# Reshaping an antibody interface against a Mycoplasma DUF285 protein

The starting design is an antibody Fv set against a DUF285 domain-containing protein from the Mycoplasma mycoides group. All structures and binding effects described here are computed, and none is measured.

Target, possibly one domain of the protein: MSKVKSLYNTFAGAVSFNRNISNWVTSNVENMQGTFSRAKSFSQNLSKWDVKKVIITKDFNKEVQNTFGNENLPKFNISITYSK

Starting design: VH: QVQLQQSGPELVRPGVSVKISCKGSGYTFTDAIVHWVKQSHAKSLEWIGVFLIIFDFANYNQKFKGRATMTVDKSSSTAYMELARLTSEDSAIYYCARGLFSNYNPLLPQYWGQGTSVTVSS VL: DIVLTQSPASLAVSLGQRATISCRASESLDGYVPNNVNWFQQKPGQPPKLLISADGKRASGVPARFIGSGSGTDFSLNIHPVEEDDTAMYFCQQYLFRSITFGGGTKLEIK

Backbone model:
Amino acid sequence: MSKVKSLYNTFAGAVSFNRNISNWVTSNVENMQGTFSRAKSFSQNLSKWDVKKVIITKDFNKEVQNTFGNENLPKFNISITYSK
Amino acid sequence: QVQLQQSGPELVRPGVSVKISCKGSGYTFTDAIVHWVKQSHAKSLEWIGVFLIIFDFANYNQKFKGRATMTVDKSSSTAYMELARLTSEDSAIYYCARGLFSNYNPLLPQYWGQGTSVTVSS
Amino acid sequence: DIVLTQSPASLAVSLGQRATISCRASESLDGYVPNNVNWFQQKPGQPPKLLISADGKRASGVPARFIGSGSGTDFSLNIHPVEEDDTAMYFCQQYLFRSITFGGGTKLEIK
């Protein structure tokens, strides 16, 4: 896990995925674009993820903001933006 | 050096399953993301799914969900894809391909196996 | 799923000239990283080989005559000058929104 530099689209479209991954080591991750895009079942608390190196968050939780958002999101230093 | 060695050709009857192996070497197996790709006789490439070894997690193309099963055996550094209820439309070359979580784009299928031909004859 | 449409389906190009292969995405890739498509070459009897990654960089060992370009929905692979060894199928590929998708492929022949 400590070697992971990108979670780009890792769980995109994973409609059944809801495993507790809050303990992952994310300290070297730079890209979280689309990581949970359309992950319809995901609702774990990721607020403790280390996101200091993250520079890309576009579509992180696209289409699932109602079920995975707010207090459960990583504490990103940059805003999440969304594609049309 | 990175190598992905696939199992040999399969000739099978309709309705059965086939299980294809993909043995990796030259990298840390658990860091890998393994893709499975179908290439039909029309040369088109179709993604079957991806297996994220470190997370023991499979994400399938919806067209193959329920028919394809991806697994790994970490002790032998081998990934598997089993395709069930075969029809003549499943006759194709099947590839495994690998990305790495240590890469900037880990889902990029950068290294490919030699392919496994599956022929479904009636 | 995002659809990648390649054109032409096949082309024949004289040795030393320019081959241009187009890939059109059904949705814009603007604002993403990477914001382009990957390009693969497949010679007869071989698996696909990465030529150009979606960040615009050539893969290790790929000659400078292979250039990927484009933005938005319109991407291209240019090969100039074309050499005998370039006879192959070429595919664009993306994993941006929902799943990995490939273009339908373009067959390049040297006449």

Binder residues carry H: for the heavy chain or L: for the light, and target residues have no prefix. Numbering runs sequentially along each chain.

At the start, the heavy chain makes the main contacts. In CDR-H2, H:Ile54 rests on Met1, H:Phe55 nestles against Met1, Phe11 and Trp24, and H:Phe57 meets Phe17. The backbones of H:Phe55 and H:Asp56 hydrogen-bond to Arg19. In CDR-H3, H:Phe101 covers Val4 and Leu7 and pairs backbones with Lys5, while the H:Tyr104 backbone bonds to Ser6. H:Asn105, H:Pro106 and H:Leu107 lie against Tyr8, Ser6 and Asn9, respectively.

Each round applies a few swaps to the parent sequence, meaning the best design so far.

Round 1. H:F55I/H:Y104G/L:L96N scores below the starting design and is dropped. Isoleucine removes the ring that meets Phe11 and Trp24, glycine makes CDR-H3 more flexible near Ser6, and asparagine replaces a leucine grazing Asn9. The variant cannot be placed reliably, so its contacts are unknown.

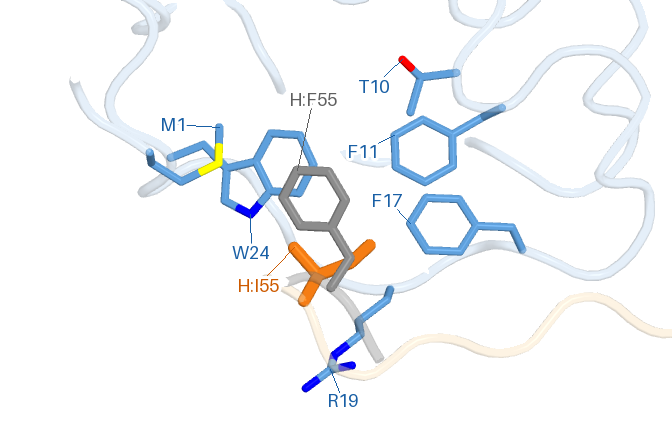
H:F55I near Met1, Phe11 and Trp24, with the old side chain gray, the new one orange and target residues blue. Dashes in these pictures mark polar contacts in a single prediction; the text goes by what most predictions agree on, which may be fewer bonds.

Round 2. With H:F101L/L:V33I/L:P34V, computed binding goes down, and the parent sequence stays. Leucine keeps the hydrophobicity of H:Phe101 but lacks its flat face for Val4 and Leu7. The light-chain swaps alter residues that only brush Tyr8. No dependable pose shows which change matters.

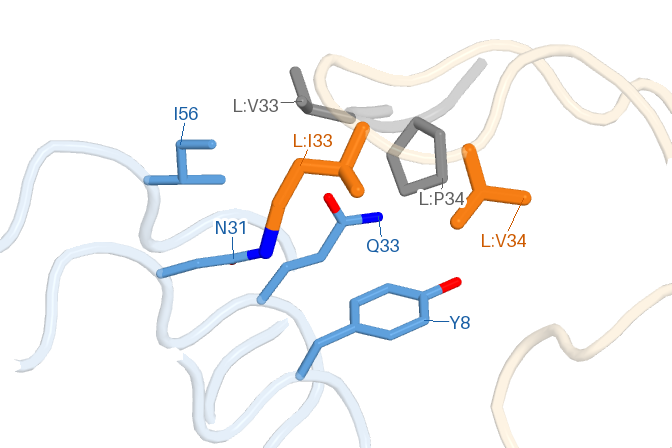
L:V33I/L:P34V beside Tyr8, Asn31 and Gln33.

Round 3. H:D56Q/H:S102W/L:L96I is less likely to bind, by the model, and is discarded. H:Asp56 holds Arg19 through its backbone, though its negative charge may also suit that arginine. Tryptophan adds bulk near Lys3 and Lys5, and isoleucine reshapes a marginal contact with Asn9. The new arrangement is unresolved.

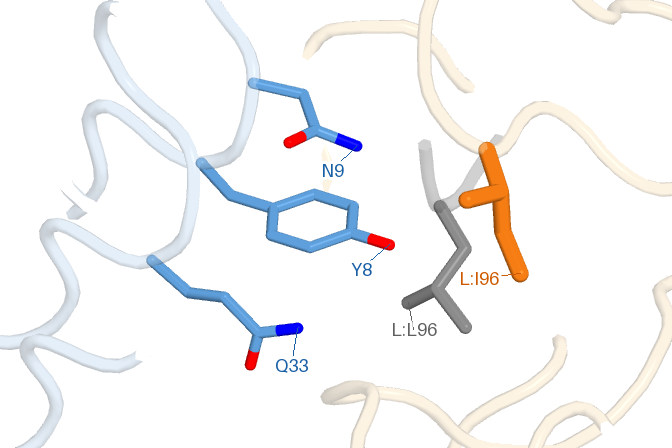
L:L96I with Tyr8, Asn9 and Gln33.

Round 4. Predicted affinity decreases with H:F101S/H:S102Q, so neither swap is kept. Serine is too small and polar to cover Val4 and Leu7 as phenylalanine does. That is a plausible cause, but the neighboring glutamine arrives with it and the pose is uncertain.

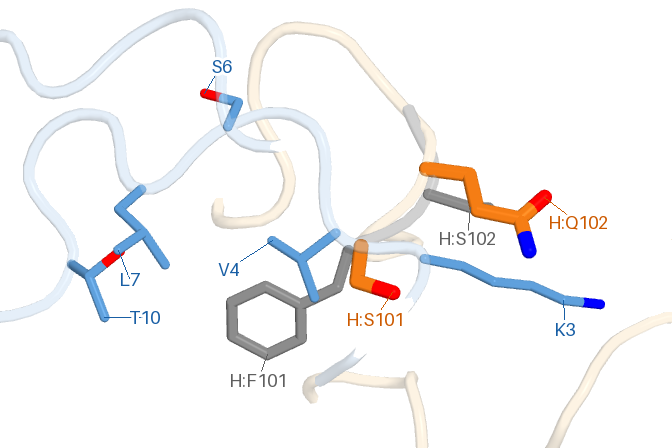
H:F101S/H:S102Q near Lys3, Val4 and Leu7.

Round 5. H:P106G/L:G31S scores below the parent sequence, which stands. Proline restrains CDR-H3 where it leans on Ser6, and glycine may loosen it. L:Gly31 has no stable contact to lose at this stage. The model finds no convincing placement for the variant.

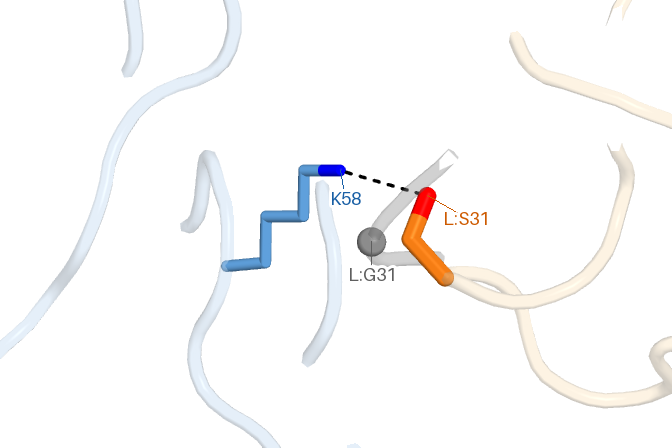
L:G31S and Lys58.

Round 6. Computed binding goes down for H:F55Y/H:S102R/L:Y95A, and the set is dropped. Tyrosine adds a hydroxyl to the ring beside Trp24, arginine brings positive charge toward Lys3 and Lys5, and alanine removes a ring skimming Tyr8 and Asn9. Charge repulsion is possible, but no reliable pose confirms it.

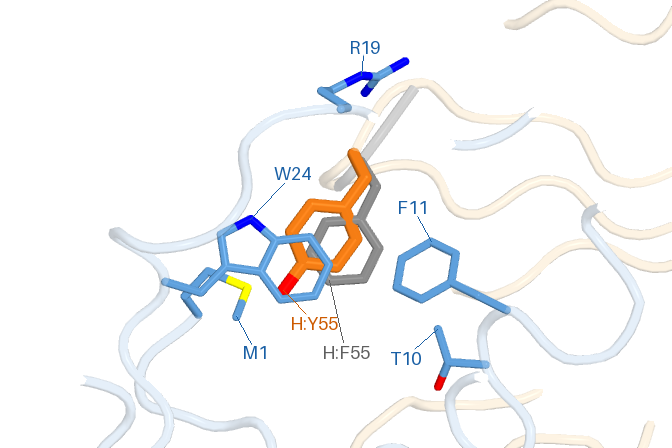
H:F55Y near Phe11, Arg19 and Trp24, with the variant laid onto the earlier pose.

Round 7. H:F101D/L:L96Y is less likely to bind, by the model, leaving the parent sequence in place. Aspartate puts a charge where phenylalanine covers Val4 and Leu7, and burying it would probably be costly. Tyrosine enlarges the side chain near Asn9. Neither can be positioned with confidence.

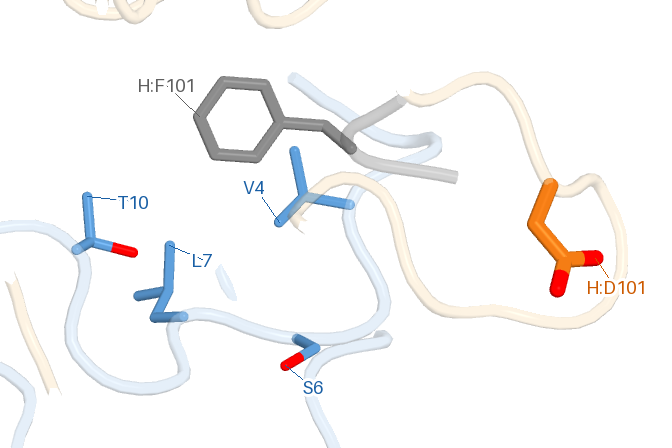
H:F101D beside Val4 and Leu7, with the variant laid onto the earlier pose.

Round 8. With H:F57K/L:G31S, predicted affinity decreases, and both swaps are set aside. Lysine trades the aromatic partner of Phe17 for a flexible, charged chain. The complex is unresolved, however, and the serine, also present in round 5, may share the blame.

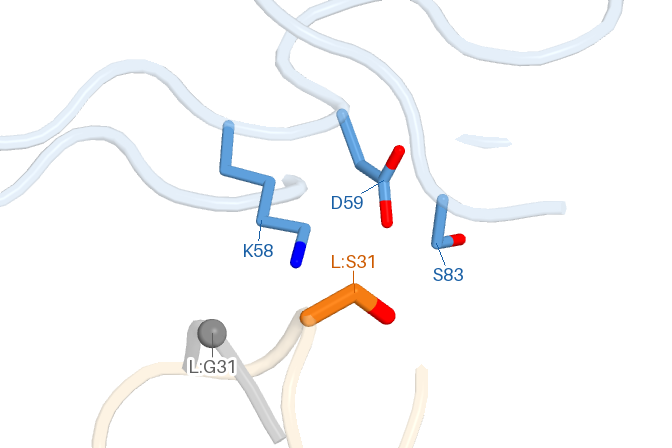
L:G31S near Lys58, Asp59 and Ser83, with the variant laid onto the earlier pose.

Round 9. H:L52Y/H:F101D/L:G31Y scores below the parent sequence and is not kept. The ring over Val4 and Leu7 again gives way to a charge. Bulky tyrosines replace a leucine just reaching Thr10 and a glycine with no lasting partner. No trustworthy pose emerges.

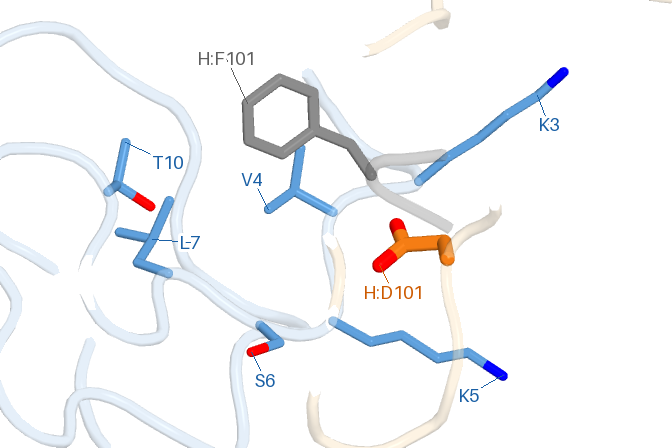
H:F101D with Val4, Lys5 and Leu7, the variant laid onto the earlier pose.

Round 10. Predicted affinity increases with H:N105H/L:R98L, which becomes the parent sequence. Histidine lies against Tyr8, as asparagine did. L:Arg98 had no settled contact, whereas L:Leu98 touches Ala14 and pairs backbones with Ala12, suggesting that a nonpolar residue suits this alanine-rich stretch. CDR-L1 also engages: L:Tyr32 hydrogen-bonds to Arg38, and L:Val33 meets Lys58 while its backbone bonds to Tyr8. Neither swap is tested alone.

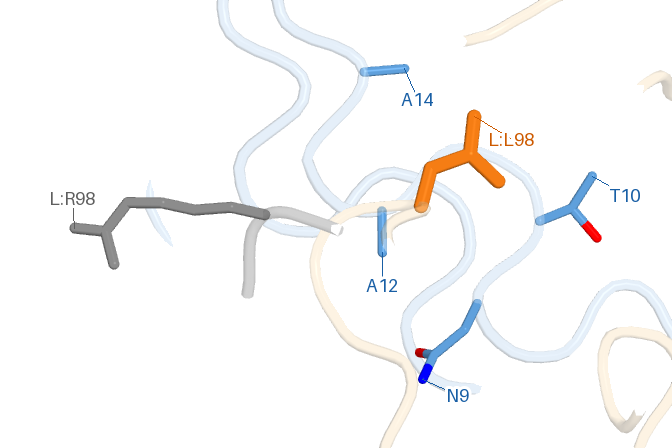
L:R98L near Ala12 and Ala14, with the old binder laid onto the new pose.

Round 11. H:S102N/L:P34Y scores far below the new parent sequence and is rejected. L:Pro34 now sits against Tyr8, and tyrosine could disturb both that fit and the loop's shape. H:Ser102 only grazes Lys3 and Lys5, but its small size may matter. The variant has no dependable placement.

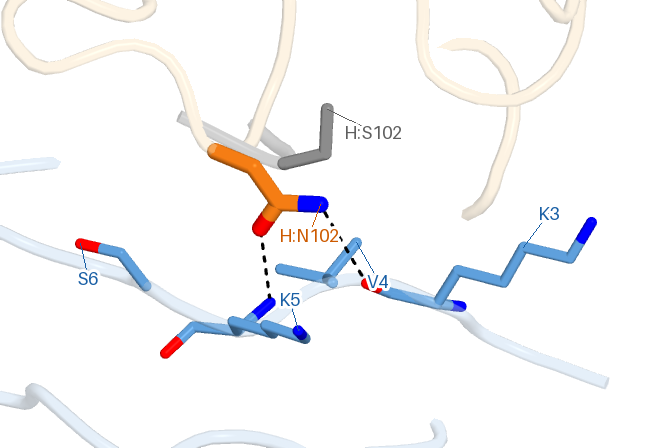
H:S102N beside Lys3 and Lys5.

Round 12. Computed binding goes down sharply with H:I54L/H:F101L/H:S102E, so nothing carries forward. In the parent sequence, H:Phe101 spans Val4, Leu7 and Thr10 and pairs backbones with Lys5 and Ser6. Leucine may support this arrangement poorly, though the new pose is unclear. The other swaps alter glancing contacts, and any attraction between glutamate and the nearby lysines fails to compensate.

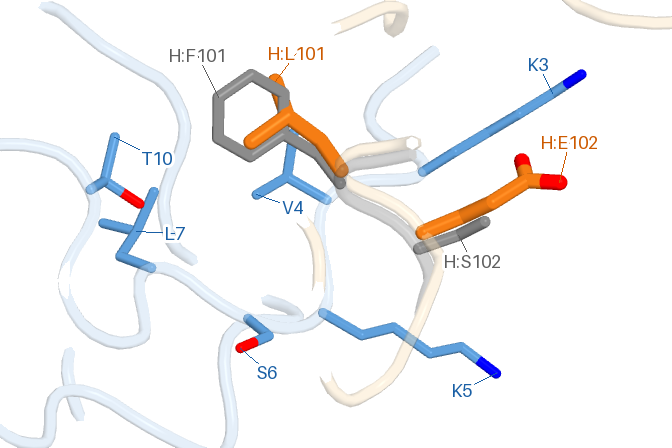
H:F101L/H:S102E among Lys3, Val4, Lys5 and Leu7.

Round 13. H:Y104I/L:Y95I is less likely to bind, by the model, and is dropped. H:Ile104 keeps the backbone bond to Ser6, but L:Ile95 loses tyrosine's contact with Tyr8. Links from L:Gly31 to Ser83, L:Val33 to Lys58 and L:Leu98 to Ala12 also vanish, suggesting a wider loosening of the light chain.

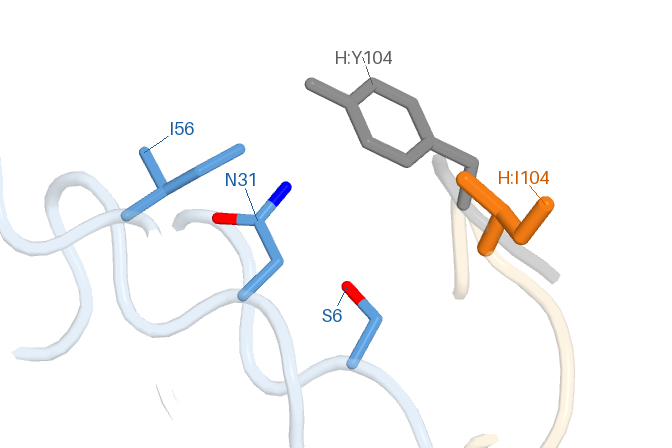
H:Y104I with Ser6, Asn31 and Ile56.

Round 14. Predicted affinity decreases steeply for H:F101M/H:H105R/H:P106A, and the parent sequence holds. Flexible chains replace the rings facing Val4, Leu7 and Tyr8, while alanine removes proline's restraint beside Ser6 and Tyr8. CDR-H3 may lose its fitted shape, but the model offers no firm structure.

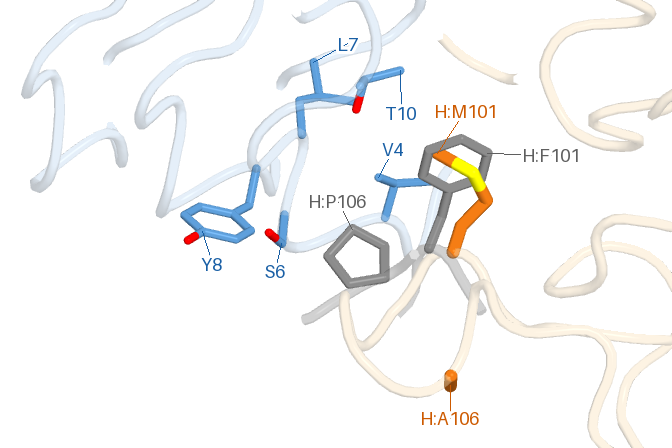
H:F101M/H:P106A near Val4, Ser6, Leu7 and Tyr8.

Round 15. H:F55Y/H:P109M/L:Y95D scores far above the parent sequence and replaces it. H:Tyr55 keeps Trp24, trades Leu7, Phe11 and Arg19 for Val4, and hydrogen-bonds to the Val25 backbone, which a phenylalanine side chain cannot do. H:Phe57 gains Arg19 and Trp24, and H:Ala58 takes over from H:Asp56 in bonding to Arg19. H:Met109, like the proline, has no steady partner. L:Asp95 leaves Tyr8 and merely brushes Asn9, and L:Gly31 releases Ser83. The resettled CDR-H2 is a tempting explanation, but H:F55Y also appeared in round 6, so its context evidently matters.

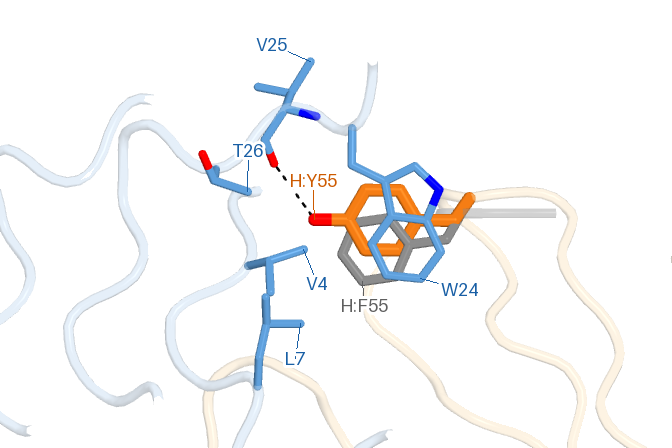
H:F55Y near Val4, Trp24 and Val25, with the old binder laid onto the new pose.

Round 16. With H:N59L/H:H105N/H:Q110D, computed binding goes up, and all the swaps carry forward. H:Leu59 reaches Phe11 and Phe17 where asparagine made no lasting contact, plausibly extending the hydrophobic interface. H:Asn105 returns and still meets Tyr8, so histidine appears dispensable. H:Asp110 has no stable contact, just as glutamine had none. The gain comes despite lost packing between H:Ile54 and Val4 and between L:Tyr32 and Arg38.

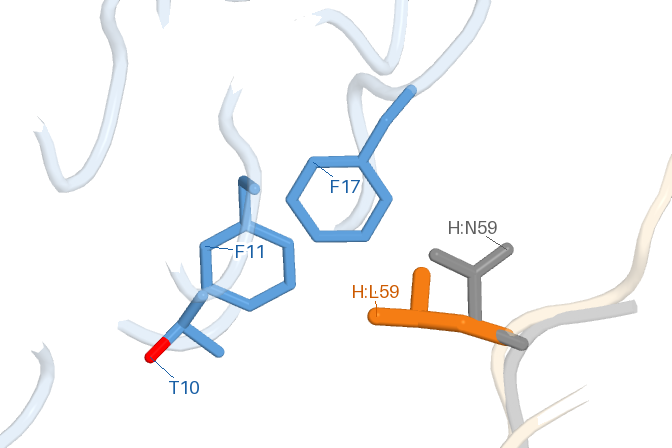
H:N59L beside Thr10, Phe11 and Phe17.

Round 17. H:S102G/H:L107F/L:G31S scores below the parent sequence and is discarded. H:Gly102 retains only a faint touch on Lys3, H:Phe107 meets Thr10 instead of Asn9, and H:Pro106 slips off Tyr8. L:Ser31 exchanges glycine's backbone bond to Lys62 for bonds to Ser83 and Lys84. These new links apparently do not repay the losses.

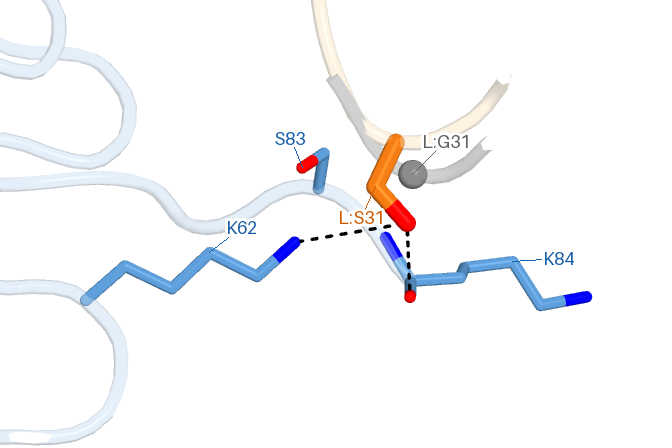
L:G31S with Lys62, Ser83 and Lys84.

Round 18. H:P106N/L:G31Q/L:L98M is much less likely to bind, by the model, and is not adopted. H:Asn106 replaces proline's packing against Ser6 and Tyr8 with hydrogen bonds to Thr10 and the Ser6 backbone. L:Gln31 bonds to Arg38 instead of Lys62, and L:Met98 touches Ala14 but gives up Phe11 and the Ala12 bond. H:Tyr104 loses Tyr8 and Gln33, L:Tyr32 shifts its packing from Lys62 to Arg38, and H:Ile54 picks up Ser2. The added polar contacts seem a poor substitute for the earlier fit.

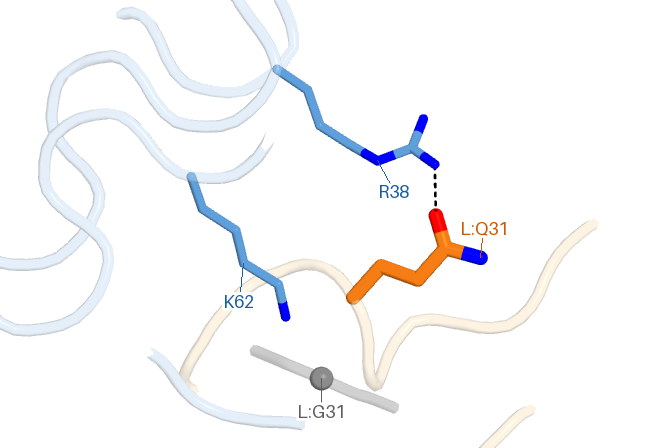
L:G31Q near Arg38 and Lys62, with the old binder laid onto the new pose.

The best design comes from round 16 and differs from the start by H:F55Y/H:N59L/H:P109M/H:Q110D/L:Y95D/L:R98L. It scores far above the starting design, and its interface is predicted with confidence.

Final design: VH: QVQLQQSGPELVRPGVSVKISCKGSGYTFTDAIVHWVKQSHAKSLEWIGVFLIIYDFALYNQKFKGRATMTVDKSSSTAYMELARLTSEDSAIYYCARGLFSNYNPLLMDYWGQGTSVTVSS VL: DIVLTQSPASLAVSLGQRATISCRASESLDGYVPNNVNWFQQKPGQPPKLLISADGKRASGVPARFIGSGSGTDFSLNIHPVEEDDTAMYFCQQDLFLSITFGGGTKLEIK

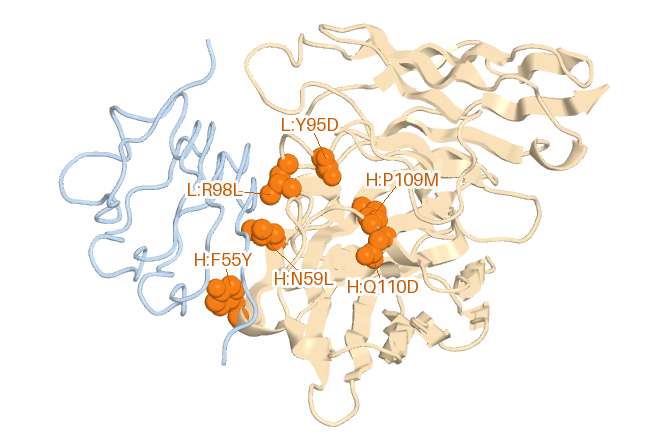
The whole final complex, with the target pale blue, the binder pale orange and side chains that differ from the start as orange spheres.

Against this target, the predictions favor a hydrophobic CDR-H2 over Phe11, Phe17 and Trp24. H:Leu52, H:Phe57 and H:Leu59 supply that surface, while H:Tyr55 combines a ring for Trp24 with a hydroxyl for the Val25 backbone. In CDR-H3, they favor aromatic H:Phe101 against Val4, with its backbone paired to Lys5 and Ser6. H:Tyr104, H:Asn105 and rigid H:Pro106 gather around Tyr8, and H:Leu107 covers Asn9.

On the light chain, the model prefers nonpolar L:Phe97 and L:Leu98 around Ala12, with L:Pro34 against Tyr8. A polar rim completes the site: acidic L:Glu27 forms a salt bridge with Arg38, L:Tyr32 hydrogen-bonds to Arg38 and Glu63, and the L:Gly31 backbone holds Lys62.

The predictions argue against replacing H:Phe101, H:Ser102, H:Pro106, L:Gly31 or L:Pro34, and against putting charge in place of the rings that cover hydrophobic patches. Every variant doing so scores lower, although the swaps always come in groups and the cost of each remains an inference.